# A nanobody against a BrnT family toxin

The target is a BrnT family toxin from Aphanothecaceae.

Target sequence: MQIGYDPQKNQKNIVERGLPFDNVIFLNWEQALIRIDDRKDYGEVRYNAFAIGEDGKAYSVTFTIRGDVVWIISFRRARDKERRLYEQRS

Starting nanobody, numbered sequentially rather than by an antibody scheme: QVQLVESGGGLVQPGGRLRLSCAASGFTRPPWLRQWYRQSPGTERELVAAIATRTGETDYGDSVKGRFTISRDNAKTTVYLEMNSLKPEDTATYYCSALGRLDLYWGRGTQVTVSS

All structures and outcomes here are computed, not measured, and real binding may differ.

## CDR1 and the target's strands

Are L33I and L104V together predicted to strengthen or weaken binding?

Prediction: they strengthen it greatly, and this candidate becomes the incumbent. The binder's Leu33 rests against the target's Tyr47, whereas Ile33 also reaches Ile34 and Phe63. Branching close to the backbone seems to suit this hydrophobic patch. The binder's Val104 keeps leucine's contacts with the target's Ile65 and Asp68 using a shorter side chain. Nearby, CDR2 gains contacts with the target's Val45 and Ile36, while the binder's Trp32 and Thr55 lose some packing. The changes arrive together, so neither can claim the gain alone.

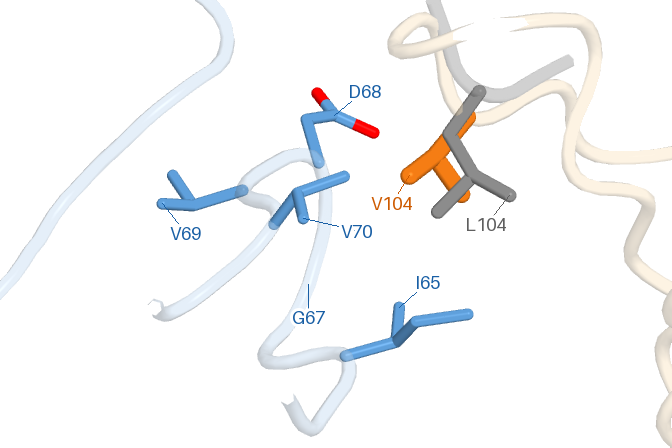
L104V beside the target's Ile65, Asp68 and Val70, with the old side chain in gray, the new one in orange and target residues in blue. These views use one predicted model apiece and draw its polar contacts as dashes; the discussion ignores those that don't recur across predictions.

Would the binder hold on more firmly with I33V and I51T?

Prediction: no, about as firmly as before, so the incumbent stays. The binder's Val33 keeps the target's Tyr47 but no longer reaches Ile34 or Phe63, and the contacts don't explain why that costs so little. Binder position 51 only grazes the target's Ile36, whether it holds isoleucine or threonine.

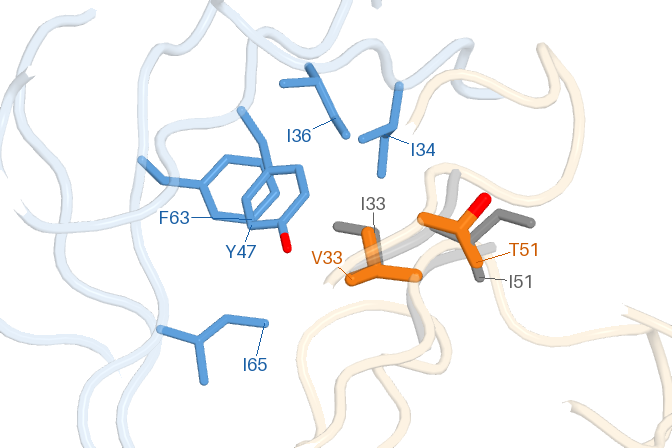
I33V and I51T with the target's Ile34, Ile36, Tyr47 and Phe63.

## The charged contacts and CDR3

Is binding worse or better with R29K and E57K?

Prediction: far worse, with no reliable bound arrangement. In the incumbent, the binder's Arg29 lies against the target's Glu30. The binder's Glu57 forms a salt bridge with the target's Arg35, and both packs against Ile36 and hydrogen-bonds to its backbone. R29K preserves a charge, but E57K puts a positive group beside arginine, making it the likelier culprit.

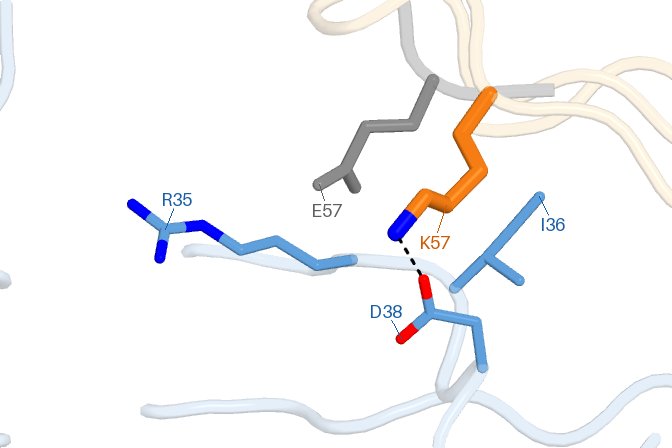
E57K near the target's Arg35, Ile36 and Asp38.

Do R29S and V104I strengthen or weaken predicted binding?

Prediction: they weaken it. The binder's Ser29 replaces arginine's packing on the target's Glu30 with a hydrogen bond. Its Ile104 keeps the target's Ile65 and Asp68 and extends to Val69 and Val70. Touching more residues need not mean fitting better, though this pair cannot show which change is responsible.

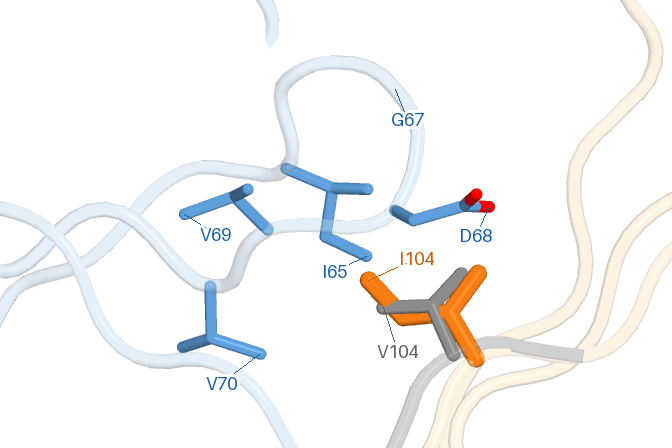
V104I against the target's Ile65, Asp68, Val69 and Val70.

Would I51H and L102V give a firmer hold?

Prediction: no, a looser one. The binder's Leu102 sits among the target's Ile25, Trp29 and Val70. Valine keeps Trp29 and touches Met1 but loses the other two, suggesting it is too short for this hydrophobic site. The binder's His51 also gives up isoleucine's faint contact with the target's Ile36 and may share the blame.

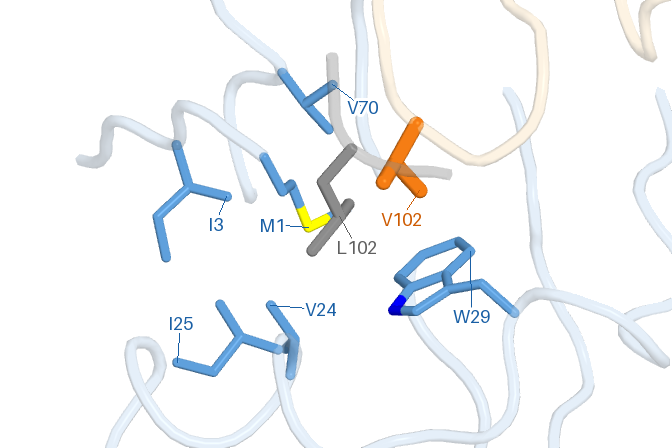
L102V among the target's Met1, Ile25, Trp29 and Val70.

Is binding worse or better with E57R alone?

Prediction: far worse, and the model cannot place the binder with confidence. Arginine removes the carboxylate that pairs with the target's Arg35 and accepts a hydrogen bond from the Ile36 backbone. Both positive residues tried at binder position 57 accompany a collapse, consistent with a need for negative charge here.

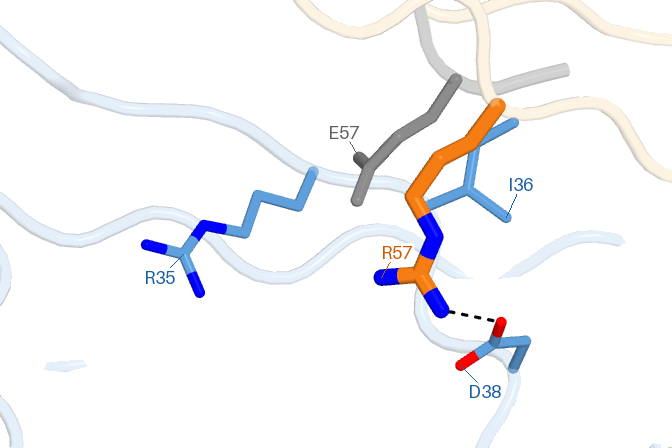
E57R beside the target's Arg35, Ile36 and Asp38.

## Along CDR1

Is I33S predicted to strengthen or weaken binding?

Prediction: it weakens it. The binder's Ser33 touches and hydrogen-bonds to the target's Tyr47 but abandons Ile34 and Phe63. The binder's Trp32 and Leu99 pick up contacts in this patch, while its Glu57, Asp59 and Leu102 lose some elsewhere. Valine gives up the same two target residues with little cost, so serine's polarity or still smaller size is probably the problem.

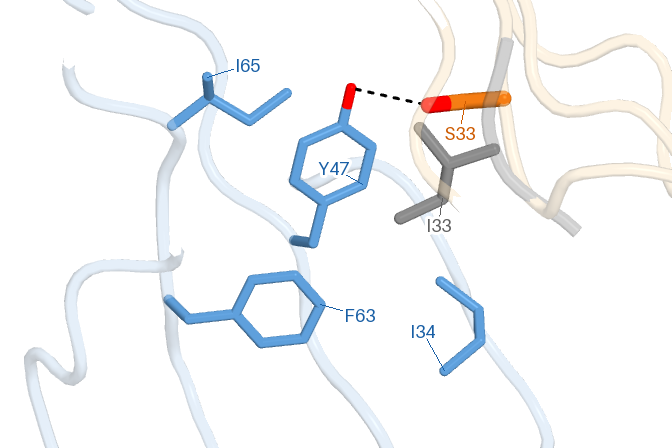
I33S facing the target's Ile34, Tyr47, Phe63 and Ile65.

Would the binder grip more firmly with R29E and W32Y?

Prediction: no, about the same, and neither change is kept. The binder's Glu29 has only glancing contact with the target's like-charged Glu30. Its Tyr32 hydrogen-bonds to the backbone of the target's Trp29 and packs on Ile34, both of which tryptophan only brushes. A loss and a gain may cancel, or both positions may simply be tolerant.

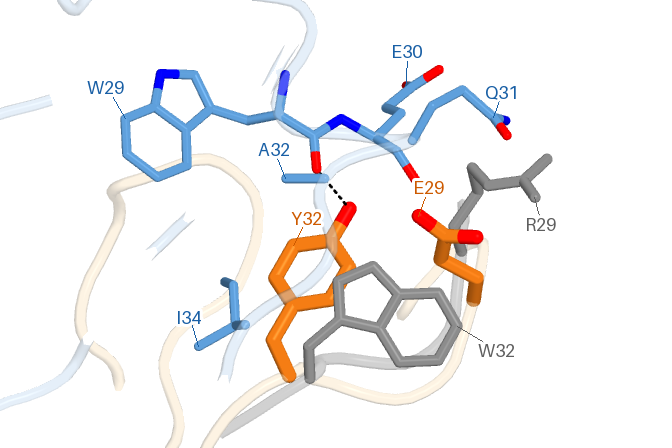
R29E and W32Y near the target's Trp29, Glu30 and Ile34.

## From the target's Val45 across to Ile65 and Glu30

Is binding worse or better with A50D and L99I?

Prediction: far worse, with no dependable model of the complex. In the incumbent, the binder's Ala50 packs on the target's Val45, and its Leu99 on Phe63 and Ile65. Aspartate would press a charge against a hydrophobic neighbor, while isoleucine shifts the branch point of a packed side chain. Either could contribute.

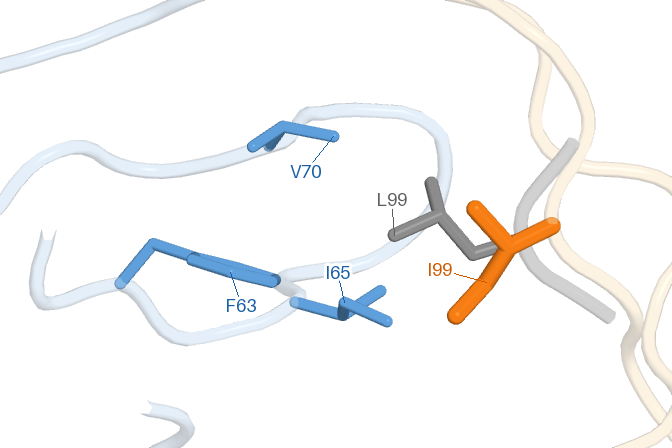
L99I laid onto the incumbent's pose, with the target's Phe63, Ile65 and Val70.

Does V104F strengthen or weaken predicted binding?

Prediction: it weakens it greatly, leaving the binder's placement uncertain. The binder's Val104 sits against the target's Ile65 and Asp68, beside a loop. That spot accommodates leucine and isoleucine in other designs, but a rigid aromatic ring probably needs more room than it offers.

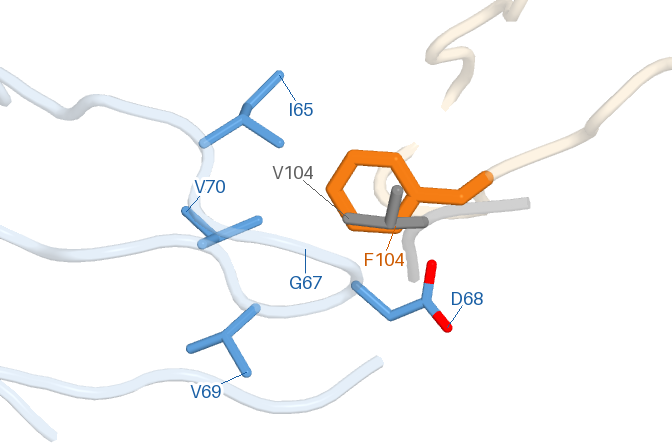
V104F beside the target's Ile65, Gly67 and Asp68.

Would L99I and V104I tighten the hold?

Prediction: no, they loosen it. The binder's Ile99 keeps the target's Ile65 but trades Phe63 for Tyr47, and its Ile104 touches the same residues as valine. Packing on the target's Val45, Ile36 and Glu30 slips elsewhere, hinting at a small shift of the whole binder. Since L99I still permits a complex here, A50D looks the likelier cause of the earlier collapse.

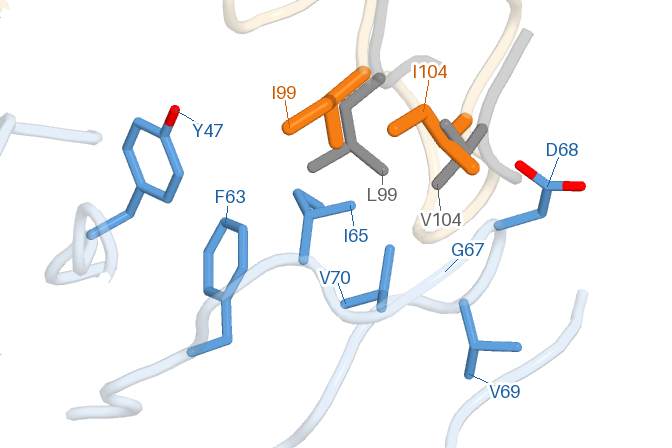
L99I and V104I with the target's Tyr47, Phe63, Ile65 and Asp68.

Is binding worse or better with A50Y?

Prediction: far worse, and no convincing complex emerges. The binder's Ala50 meets the target's Val45 with just a methyl group. Tyrosine is much bulkier and aspartate is both larger and charged, so the two results suggest a tight, nonpolar gap.

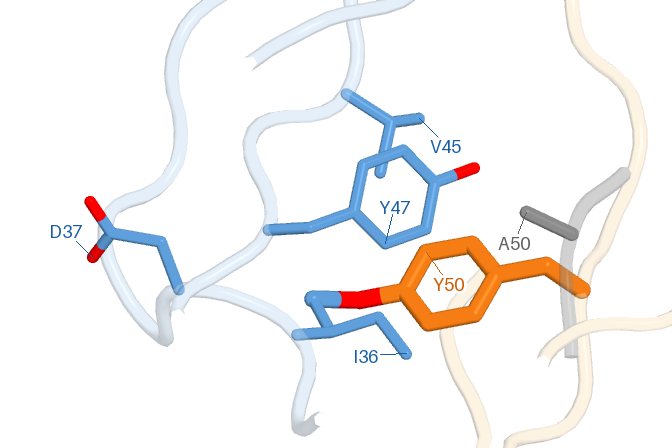
A50Y near the target's Ile36, Val45 and Tyr47.

Are Q35R and R101P predicted to strengthen or weaken binding?

Prediction: they weaken it greatly, and the binder finds no clear position. The incumbent's Gln35 hydrogen-bonds to the target's Tyr47, and its Arg101 lies against Glu30. Arginine at 35 would bring length and charge next to the hydrophobic patch. Proline at 101 removes a positive side chain and restricts the CDR3 backbone. Their effects cannot be separated.

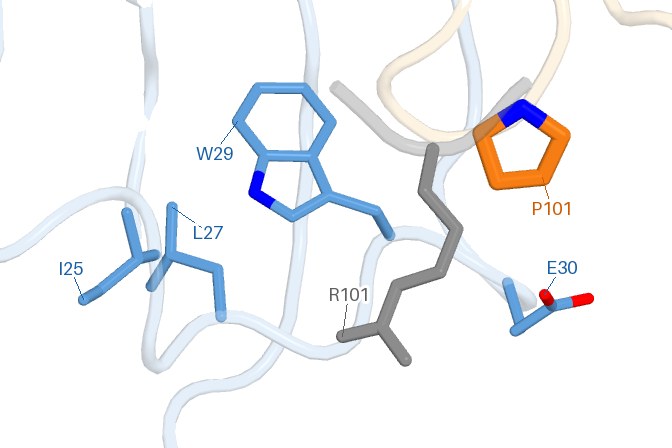
R101P near the target's Ile25, Trp29 and Glu30.

## The loops around the target's Glu30 and Ile34

Would the binder hold on more firmly with G100H?

Prediction: yes, more firmly, and this candidate becomes the incumbent. The binder's Gly100 has no consistent contact, and histidine only brushes the target's Glu30. So slight a touch hardly explains the gain. Replacing flexible glycine may steady CDR3 between its hydrophobic anchors, Leu99 and Leu102.

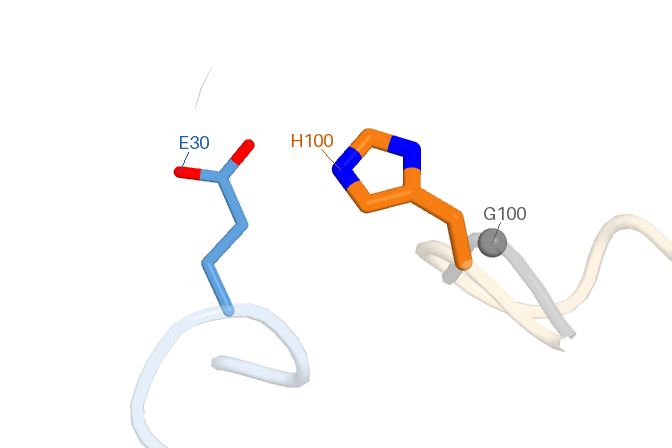
G100H next to the target's Glu30.

Is binding worse or better with L99M and L102M?

Prediction: neither; it is essentially unchanged, so both leucines stay. The binder's Met99 keeps the target's Phe63 and Ile65 and adds Trp29 and Val70. Its Met102 keeps the target's Met1, Trp29 and Val70 while trading Ile25 for Val24. Flexible methionine seems able to fill these sites, whereas candidates with isoleucine at 99 or valine at 102, both branched near the backbone, fare worse.

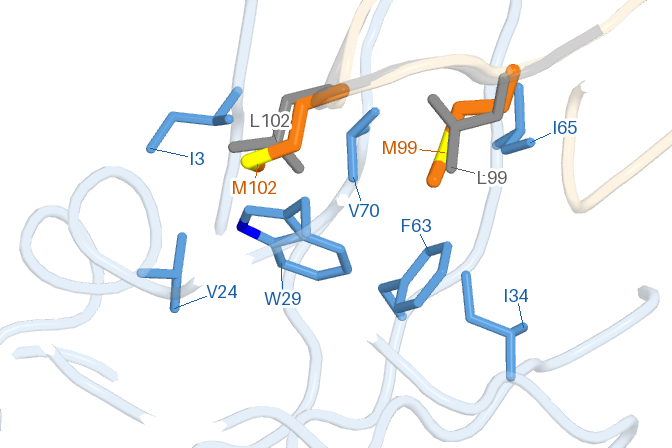
L99M and L102M among the target's Val24, Trp29, Phe63, Ile65 and Val70.

Do I33Y and E57D strengthen or weaken predicted binding?

Prediction: they weaken it greatly, with no trustworthy bound structure. Tyrosine at binder position 33 may crowd the target's Ile34, Tyr47 and Phe63, where isoleucine fits. Aspartate at 57 keeps the charge but is a carbon shorter, so it may not reach both the target's Arg35 and the Ile36 backbone. Either explanation is plausible.

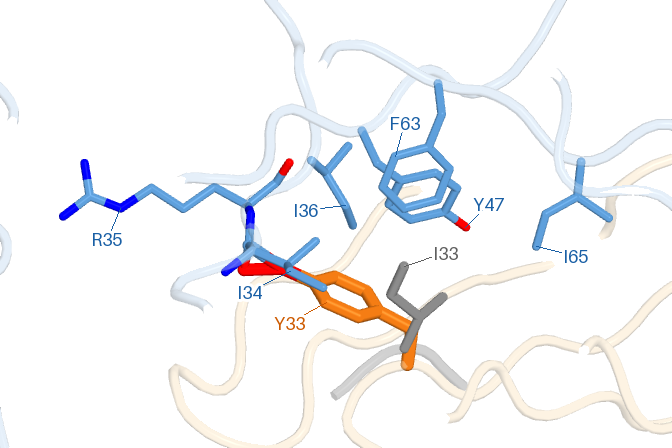
I33Y facing the target's Ile34, Tyr47, Phe63 and Ile65.

Would R29S and T53I give a firmer grip?

Prediction: yes, and both changes join the incumbent. The binder's Ser29 packs on the target's Glu30, as arginine does, and adds a hydrogen bond. Neither threonine nor isoleucine at binder position 53 makes lasting contact. Next door, however, the binder's Arg54 gains a hydrogen bond to the target's Gln31 backbone and its Thr55 meets Arg89, so CDR2 may have settled differently. R29S also appears in a weaker candidate, with V104I, so serine alone cannot be credited.

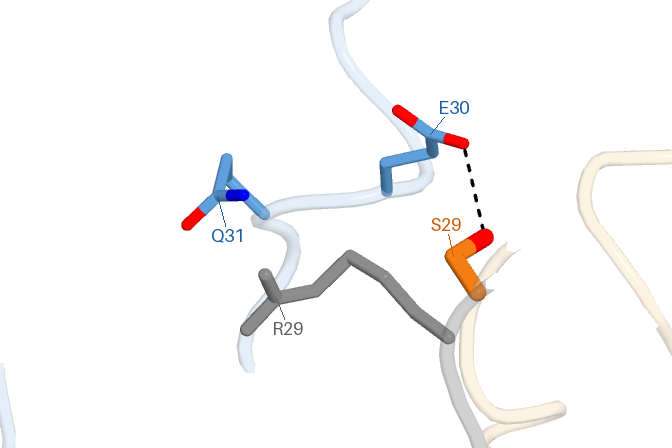
R29S beside the target's Glu30 and Gln31.

Is binding worse or better with R54G and D103T?

Prediction: worse, so the incumbent stays. The binder's Arg54 hydrogen-bonds to the backbone of the target's Gln31 and Ala32 and packs on the target's Leu33; glycine loses all of this. The binder's Thr103 gives up aspartate's hydrogen bond to the target's Met1 backbone and hardly touches that residue. Contacts made by the binder's Trp32, Thr55 and Arg101 also fade. Both changes remove backbone hydrogen bonds, and either may matter.

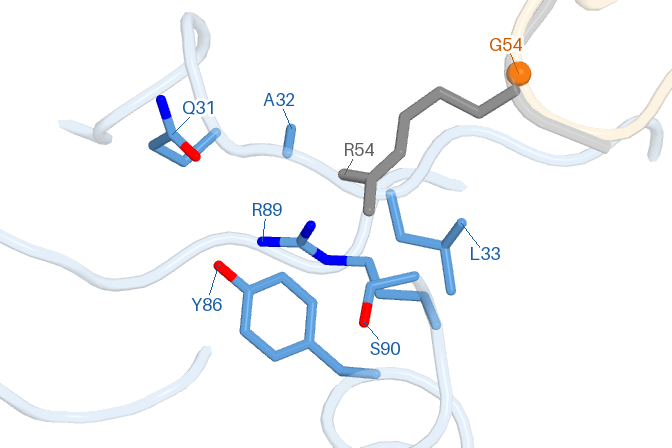
R54G near the target's Gln31, Ala32, Leu33 and Arg89.

## The whole interface

The best design carries R29S, L33I, T53I, G100H and L104V. It is predicted to bind far better than the starting nanobody, with a confidently modelled interface.

Final sequence: QVQLVESGGGLVQPGGRLRLSCAASGFTSPPWIRQWYRQSPGTERELVAAIAIRTGETDYGDSVKGRFTISRDNAKTTVYLEMNSLKPEDTATYYCSALHRLDVYWGRGTQVTVSS

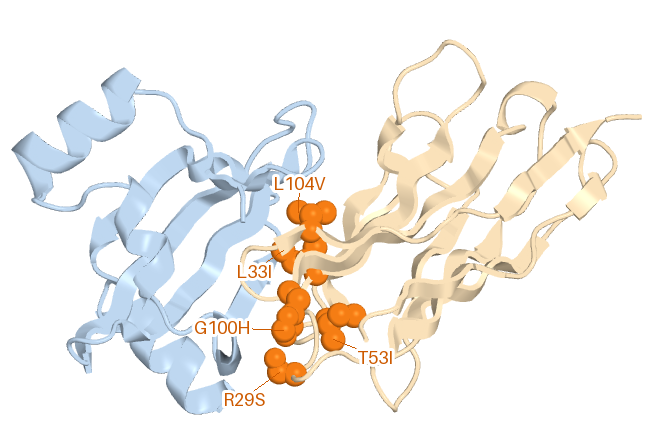
The final complex, with the target in pale blue, the binder in pale orange and side chains that differ from the start as orange spheres.

The predictions favor a hydrophobic core of medium-sized aliphatic side chains. At binder position 33, isoleucine or valine suits the patch around the target's Tyr47. Leucine or methionine at 99 covers the target's Phe63 and Ile65, and the same choices at 102 cover Trp29 and Val70. Tighter spots appear to want compact residues: alanine at 50 against the target's Val45, and valine at 104 beside Asp68.

Around that core, the clearest polar preference is the binder's Glu57, paired with the target's Arg35 and the Ile36 backbone. The binder's Gln35, Arg54, Arg101 and Asp103 also look worth keeping, though each is changed only in a pair. Histidine is favored over glycine at 100, and Ser29 with Ile53 is favored as a combination.

The predictions argue against positive charge at binder position 57, aromatic bulk at 50 or 104, and serine at 33. With less certainty, they also disfavor aspartate at 50 or 57, tyrosine at 33, isoleucine at 99 or 104, and valine at 102.